# A nanobody against a Listeria Activator of Hsp90 ATPase 1 family protein

A tryptophan on one of the target's strands marked this site, with other aromatic side chains, histidines and acidic residues around it. The target was an Activator of Hsp90 ATPase 1 family protein from Listeria aquatica, and the binder was a 113-residue nanobody.

Target sequence: MRTKVSLLIRKPVSEVFQAFIIPEITTRFWFSKSSGKLVQGEKVTWEWEMYGVTDGVVVEEIVPNERIRIQAQNLRETIFRFEPFSDTETIVEIENGEFETVEEIIDTTEGYTLVLSGLKAVLEHDLDLHLIEDKHPHDRI

Starting nanobody: DVQLVESGGGLVQPGGSLRLSCAASESISRFAPMAWYRQGPGEQRELVAVIAMFGITNYADSVKGRFTISRDNAKNMVYLLMSNLRPEDTAVYYCNRKNRGPWGQGTQVTVSS

A model of the two together, with the target as the first chain:
Amino acid sequence: MRTKVSLLIRKPVSEVFQAFIIPEITTRFWFSKSSGKLVQGEKVTWEWEMYGVTDGVVVEEIVPNERIRIQAQNLRETIFRFEPFSDTETIVEIENGEFETVEEIIDTTEGYTLVLSGLKAVLEHDLDLHLIEDKHPHDRI
Amino acid sequence: DVQLVESGGGLVQPGGSLRLSCAASESISRFAPMAWYRQGPGEQRELVAVIAMFGITNYADSVKGRFTISRDNAKNMVYLLMSNLRPEDTAVYYCNRKNRGPWGQGTQVTVSS
């Protein structure tokens, strides 16, 4: 089973795409620290410092302004897709899998919906909403 | 406060397998990190495995490839599947929400040498 979430972001495709490449932007709405920008074929480490959680991923494919595909060490795949809806609007889709249970699907769908919501606030309004940190306030360190 | 009860430990031969269970007294948030720790004789408690949001799992180098953490939020359960067990895996195993106390009694895993 795989999850898919999508959202329209009112920004050009190049700007939305770069928000996932450049950690200075991505850390405003998702993870809090990154070892570097995404480069095809290279590893990157992400940290959610507020939860003391890390993940290591390999960037399997980058197609500029269209797609990013990454694979975690546990073989979980994430695919980011970017589709121009107009010159100033982009549909972002995040696909993630494989999952074994409905509970994993629910959890992942909620998480990536918050990621896309935070992205929208950052890009359209220059606002940090802290959605990931505030989802589990009792678990922050 | 969530109460966590570990079970499933026992005596096993080297190369054997066990599945540890962690039962929570109330709903565990699907986004909250959960972890397994262990404490060997005369040693400090060490982190063994983490399961977190976005499908993240992490393992101590000493158990990577042999242990698998999982959870079932509908049942308020966290699991640790241990395979290819070694004598150095002998410890009391604890489940907890990462970076939180208090600790339960744990479950003893003994791998005969």
């Amino acid at each position: 089973m795989r999850t898919k979430v999508s959202l329209l972001i009112r920004k050009p495709v190049s700007e939305v795409f770069q928000a996932f490449i450049i950690p200075e932007i991505t850390t405003r709405f998702w993870f809090s620290k990154s070892s570097g920008k995404l480069v095809q074929g290279e590893k990157v480490t992400w940290e959610w410092e507020m939860y003391g959680v890390t993940d290591g991923v390999v960037v399997e494919e980058i197609v500029p302004n269209e797609r990013i595909r990454i694979q975690a060490q546990n073989l979980r795949e994430t695919i980011f897709r970017f589709e121009p809806f107009s010159d100033t609007e982009t549909i972002v889709e995040i696909e993630n899998g494989e999952f074994e249970t409905v509970e994993e699907i629910i959890d992942t769908t909620e998480g990536y919906t918050l990621v896309l919501s935070g992205l929208k606030a950052v890009l359209e309004h220059d606002l940090d909403l802290h959605l990931i940190e505030d989802k589990h306030p009792h678990d922050r360190i | 406060d969530v109460q966590l009860v570990e079970s499933g430990g026992g005596l096993v031969q080297p190369g054997g397998s066990l599945r540890l269970s962690c039962a929570a007294s109330e709903s565990i948030s699907r986004f909250a990190p959960m972890a397994w720790y262990r404490q060997g004789p005369g040693e400090q408690r060490e982190l063994v495995a983490v399961i977190a949001m976005f499908g993240i799992t992490n393992y101590a180098d000493s158990v990577k490839g042999r242990f698998t953490i999982s959870r079932d939020n509908a049942k308020n359960m966290v699991y640790l599947l241990m395979s290819n067990l070694r004598p150095e895996d002998t410890a009391v195993y604890y489940c907890n929400r990462k970076n939180r106390g208090p600790w339960g009694q744990g479950t003893q895993v003994t791998v005969s040498s």

Nothing here was measured; every verdict on binding came from computed structures. Numbering runs sequentially along each chain, without an antibody scheme. Each mutant was made from, and compared with, the best design so far, called the parent.

## CDR2 and the aromatic pocket

The F54R swap in CDR2 was predicted to weaken binding severely. The binder's phenylalanine had sat among target W30, W48, G111, Y112, V115 and I132, whereas the arginine mutant could not be placed reliably. Burying a charge in such a nonpolar pocket was probably too costly.

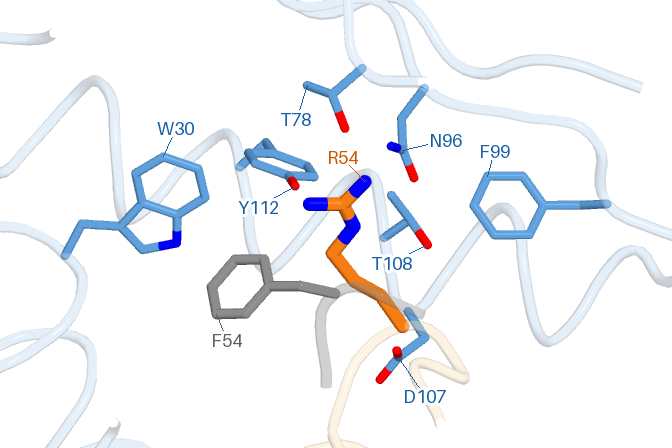
F54R laid onto the parent's pose near target W30, D107 and Y112, with the old side chain gray, the new one orange and target residues blue. Here and below, any dashes link polar atoms that lie close in one sampled model; a bond that most other predictions lack is treated as absent in the text.

## The loops around target H136 and D139

P33V, in CDR1, was expected to help, and this mutant became the parent. Proline had touched target V53 and D139, while valine touched only V53, so the contacts did not explain the gain.

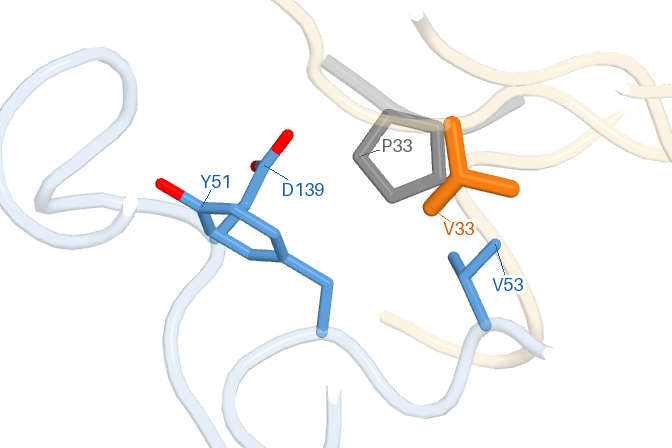
P33V beside target Y51, V53 and D139.

Next door, A32P was predicted to be harmful. Proline kept alanine's contacts with target Y51, H136 and D139 but lost the backbone hydrogen bond to D139, plausibly because it has no amide hydrogen to donate.

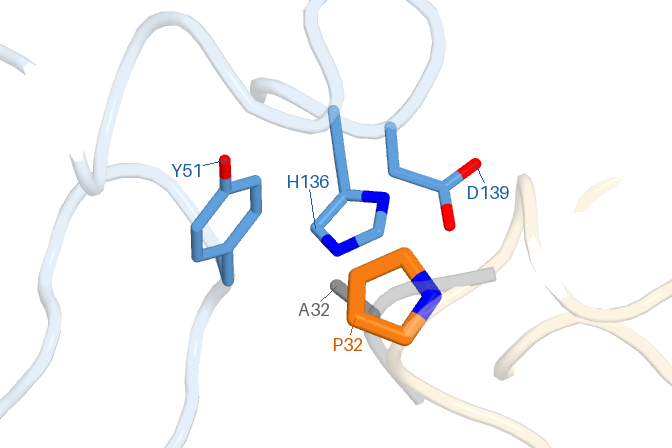
A32P with target Y51, H136 and D139.

In CDR3, R97Y was expected to hurt. The arginine had formed a salt bridge with target D139, and tyrosine found no lasting partner. Binder K98 and R100 also lost hydrogen bonds to the target backbone, suggesting that the charge pair helped position the whole loop.

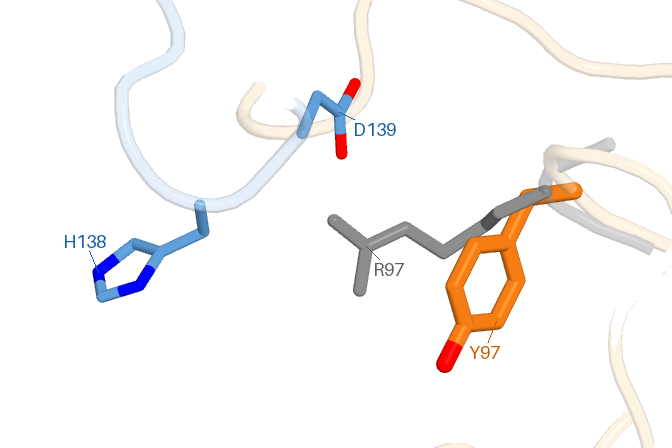
R97Y near target H138 and D139.

Together, S29G, R30K and F54Y were predicted to weaken binding. Binder position 29 only grazed the target before and after, and position 30 kept its backbone bond to target H136. Tyrosine stayed in the pocket but lost the contact with target I132 and the backbone bond to R76. Its hydroxyl may have fitted poorly, though that swap was not tested alone.

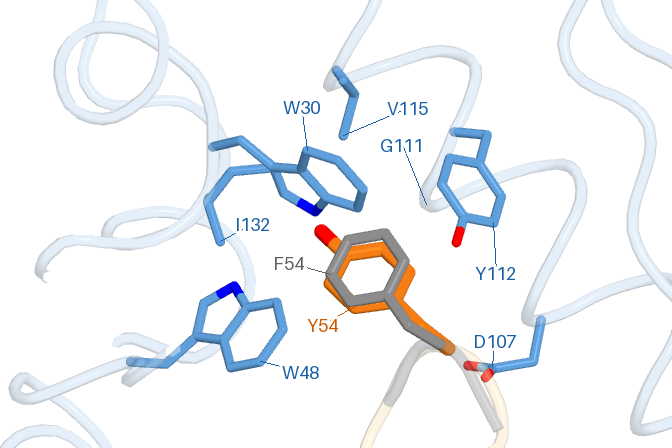
F54Y among target W30, W48, Y112 and I132.

A32D was expected to hurt badly. Alanine had nestled against target Y51, H136 and D139, but with aspartate no trustworthy complex emerged. Repulsion from the carboxylate of D139 was a likely cause.

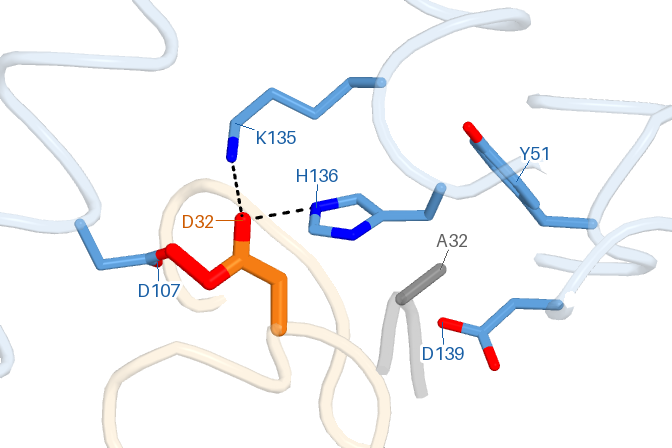
A32D with target Y51, K135, H136 and D139.

## The pocket rim and CDR1

The combination of A32P, G55S and N58I was predicted to strengthen binding, and all three passed into the new parent. Serine kept glycine's backbone bonds to target N74 and R76, added hydrogen bonds to D107 and T108, and rested against R76 and F99. A small hydroxyl side chain seemed well suited to this polar rim. Meanwhile, proline again lost the backbone bond to target D139, and isoleucine gave up asparagine's bond to the backbone of target T54. A32P had been unfavorable alone, but the gain could not be assigned to any single swap.

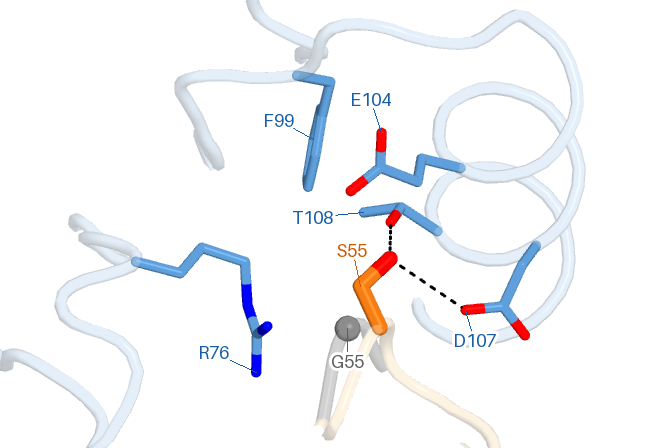
G55S among target R76, F99, D107 and T108.

P32N was predicted to be helpful and was carried forward. Asparagine kept proline's contacts with target H136 and D139, and recovered both the packing against Y51 and the backbone bond to D139. Binder R30 also regained its backbone bond to target H136. Restoring the amide hydrogen probably mattered, and asparagine did so without aspartate's charge.

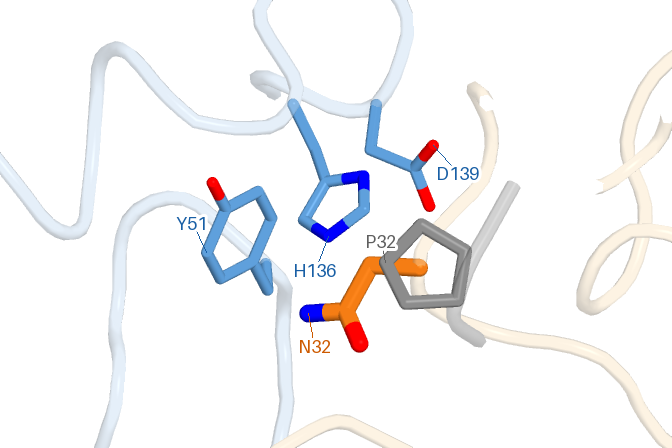
P32N beside target Y51, H136 and D139.

F31N was predicted to be very harmful. The phenylalanine had lain against target H138, whereas asparagine hydrogen-bonded to the H138 backbone and to D139. Nearby, binder R30 lost its bond to target H136, and binder N32 its packing against target Y51 and D139. The new polar bonds apparently could not repay the loss of the ring and the disturbance to its neighbors.

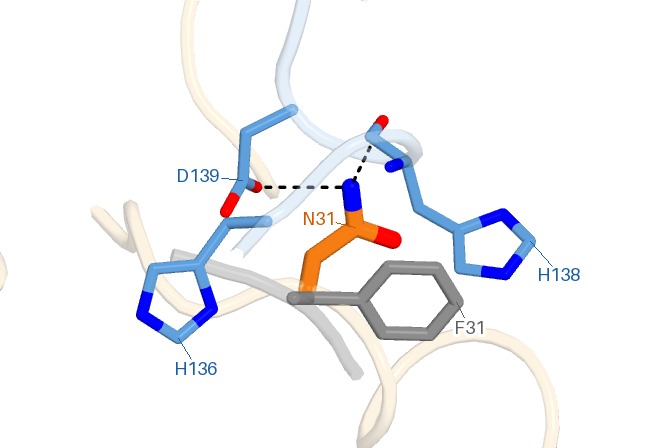
F31N near target H136, H138 and D139.

## Across the CDR1 and CDR2 face

Back in the pocket, F54H was expected to hurt greatly. Histidine hydrogen-bonded to target W30 and the G111 backbone, but lacked phenylalanine's contacts with W48, V115 and I132. This pocket seemed to reward nonpolar filling more than hydrogen bonds from a smaller ring.

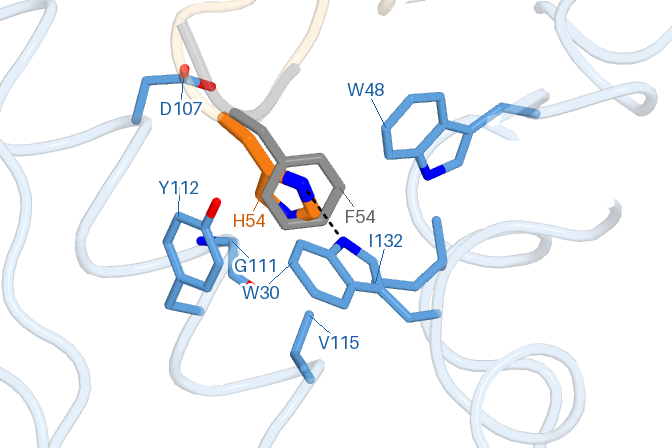
F54H among target W30, W48, G111, V115 and I132.

The mutant carrying F31A, S55G and T57G was predicted to weaken binding sharply. These swaps stripped away the ring against target H138, the hydroxyl bonded to D107 and T108, and the threonine bonded to N74. No dependable binding geometry remained, and the separate costs could not be untangled.

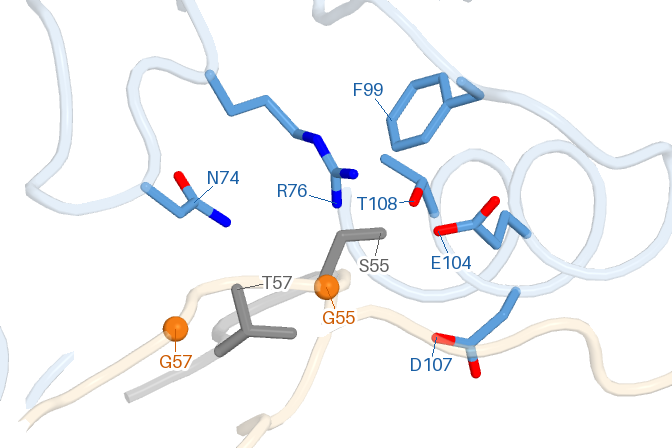
S55G and T57G with target N74, R76, D107 and T108.

R30K alone was predicted to be harmless but no improvement, so the parent kept arginine. Lysine made the same backbone bond to target H136 and also leaned on H138. Either long, basic side chain appeared to serve.

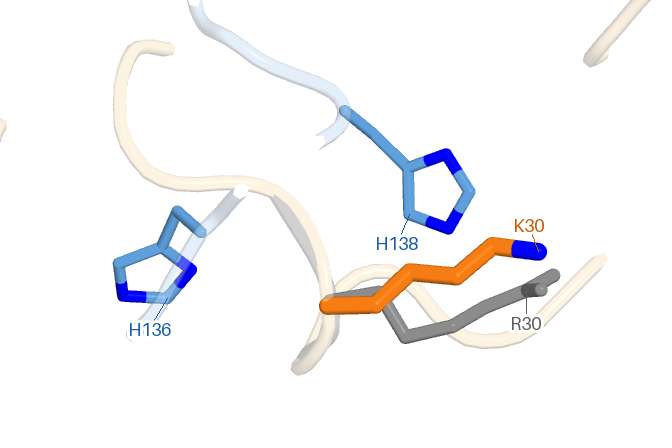
R30K beside target H136 and H138.

The reversion V33P was expected to hurt. Proline still touched target V53 but lost the backbone bond that valine by now made to D139, and binder R30 and F31 came away from target H138. Valine had been favored even before that bond appeared, so proline's constraint on the loop may have been the more general problem.

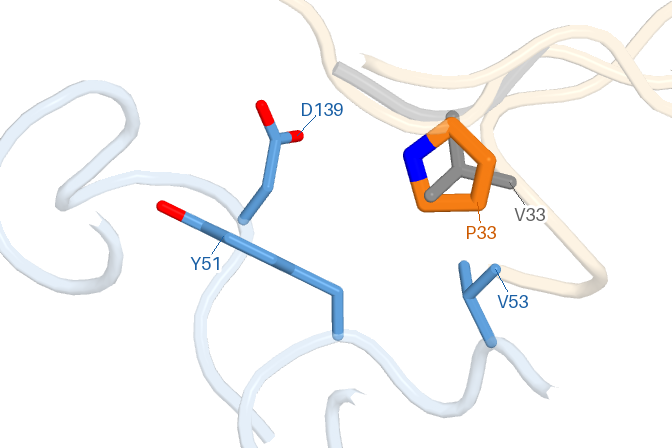
V33P with target Y51, V53 and D139.

Combining F31W, F54V and T57S was predicted to be severely harmful. The parent's residues had engaged target H138, the aromatic pocket and N74, respectively, while the mutant had no convincing placement. Valine may have underfilled the pocket, but the other swaps could have shared the blame.

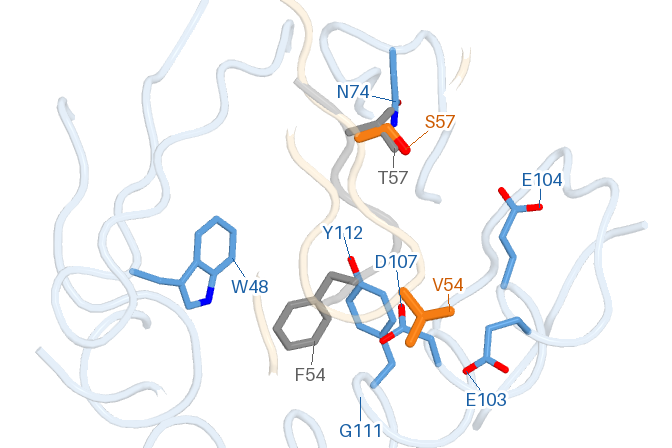
F54V and T57S laid onto the parent's pose near target W48, N74, D107 and Y112.

F54W was predicted to weaken binding by a wide margin. Tryptophan kept contact with target G111 and I132 but lost W30, W48, Y112 and V115, lying instead against Y51, D107 and H136. The indole was probably too large to sit where the phenyl ring had, and the contacts of CDR1 shifted as well.

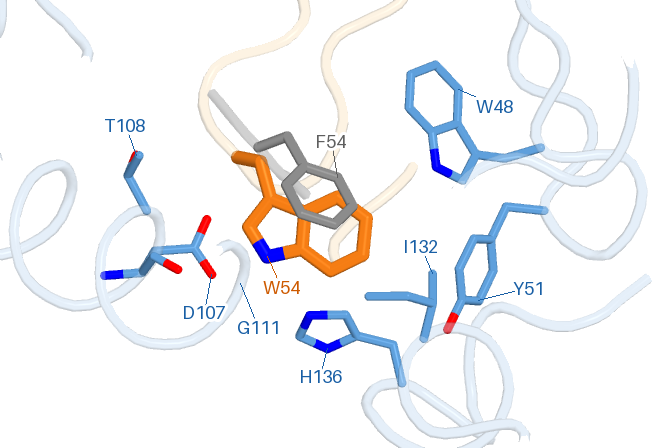
F54W among target W48, Y51, D107, I132 and H136.

M53F, I56L and T57I, made together, were expected to hurt a great deal. Binder position 53 moved from target I132 and K135 to Y51 and H136. Leucine kept target W48 but lost V53 and D55, and isoleucine could only touch N74 where threonine had hydrogen-bonded to it. Any of these changes might have unsettled the fit.

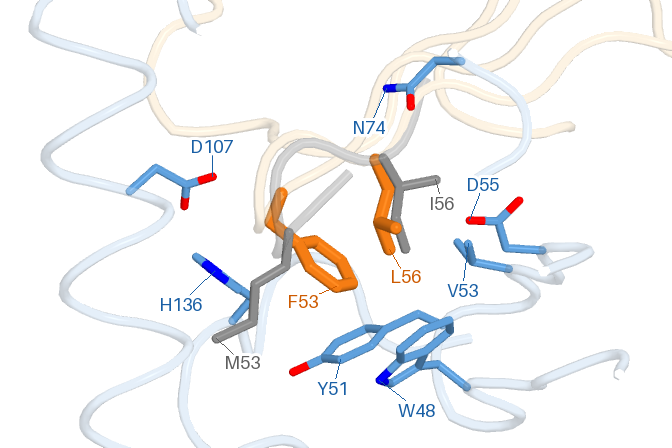
M53F and I56L near target W48, Y51, V53, D55 and H136.

The mutant with F54L, S55N and R100P was predicted to be harmful. Leucine reached target W48, G111 and Y112 but missed the rest of the pocket. Asparagine traded serine's side-chain bonds to target D107 and T108 for a bond to R76, and proline lost arginine's hold on target H138 and D139. Each swap gave something up, so none could be singled out.

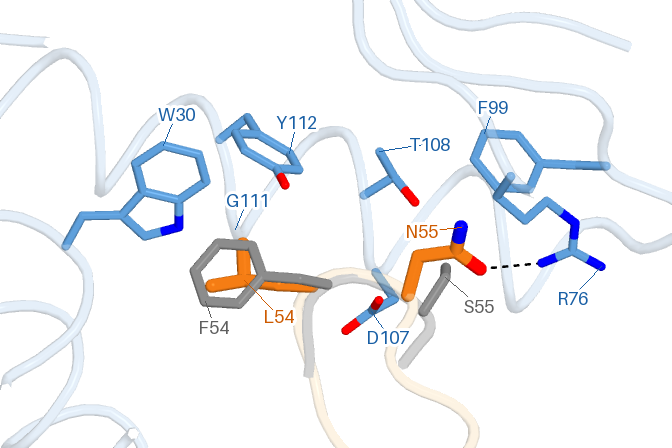
F54L and S55N with target W30, R76, D107, T108 and Y112.

## The whole interface

The best design was the parent carrying A32N, P33V, G55S and N58I, and it was predicted to bind far better than the starting nanobody.

Final nanobody: DVQLVESGGGLVQPGGSLRLSCAASESISRFNVMAWYRQGPGEQRELVAVIAMFSITIYADSVKGRFTISRDNAKNMVYLLMSNLRPEDTAVYYCNRKNRGPWGQGTQVTVSS

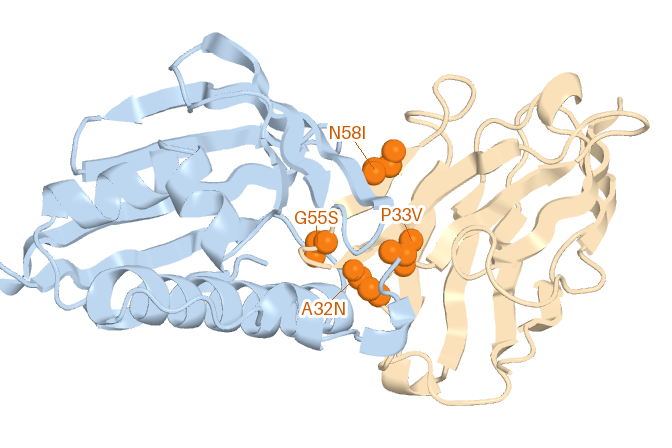
The final complex, with the target pale blue, the binder pale orange and the side chains changed from the start shown as orange spheres.

The predictions favored phenylalanine at binder position 54, filling the pocket lined by target W30, W48 and Y112. Arginine, histidine and tryptophan each fared far worse, while tyrosine, valine and leucine appeared only in unfavorable combinations. At the rim, the preferred design had small hydroxyl side chains, binder S55 for target D107 and T108 and binder T57 for target N74, with binder I56 against target W48. None of these was tested alone, nor was N58I.

Around target H136, H138 and D139, the models favored a phenyl ring at binder position 31, an uncharged residue with a free backbone amide, such as asparagine, at 32, and valine at 33. Binder R97 supplied the countercharge to target D139, while binder position 30 accepted arginine or lysine. The predictions argued against an acid at 32, proline at 32 or 33, and trading a well-packed phenylalanine for extra hydrogen bonds.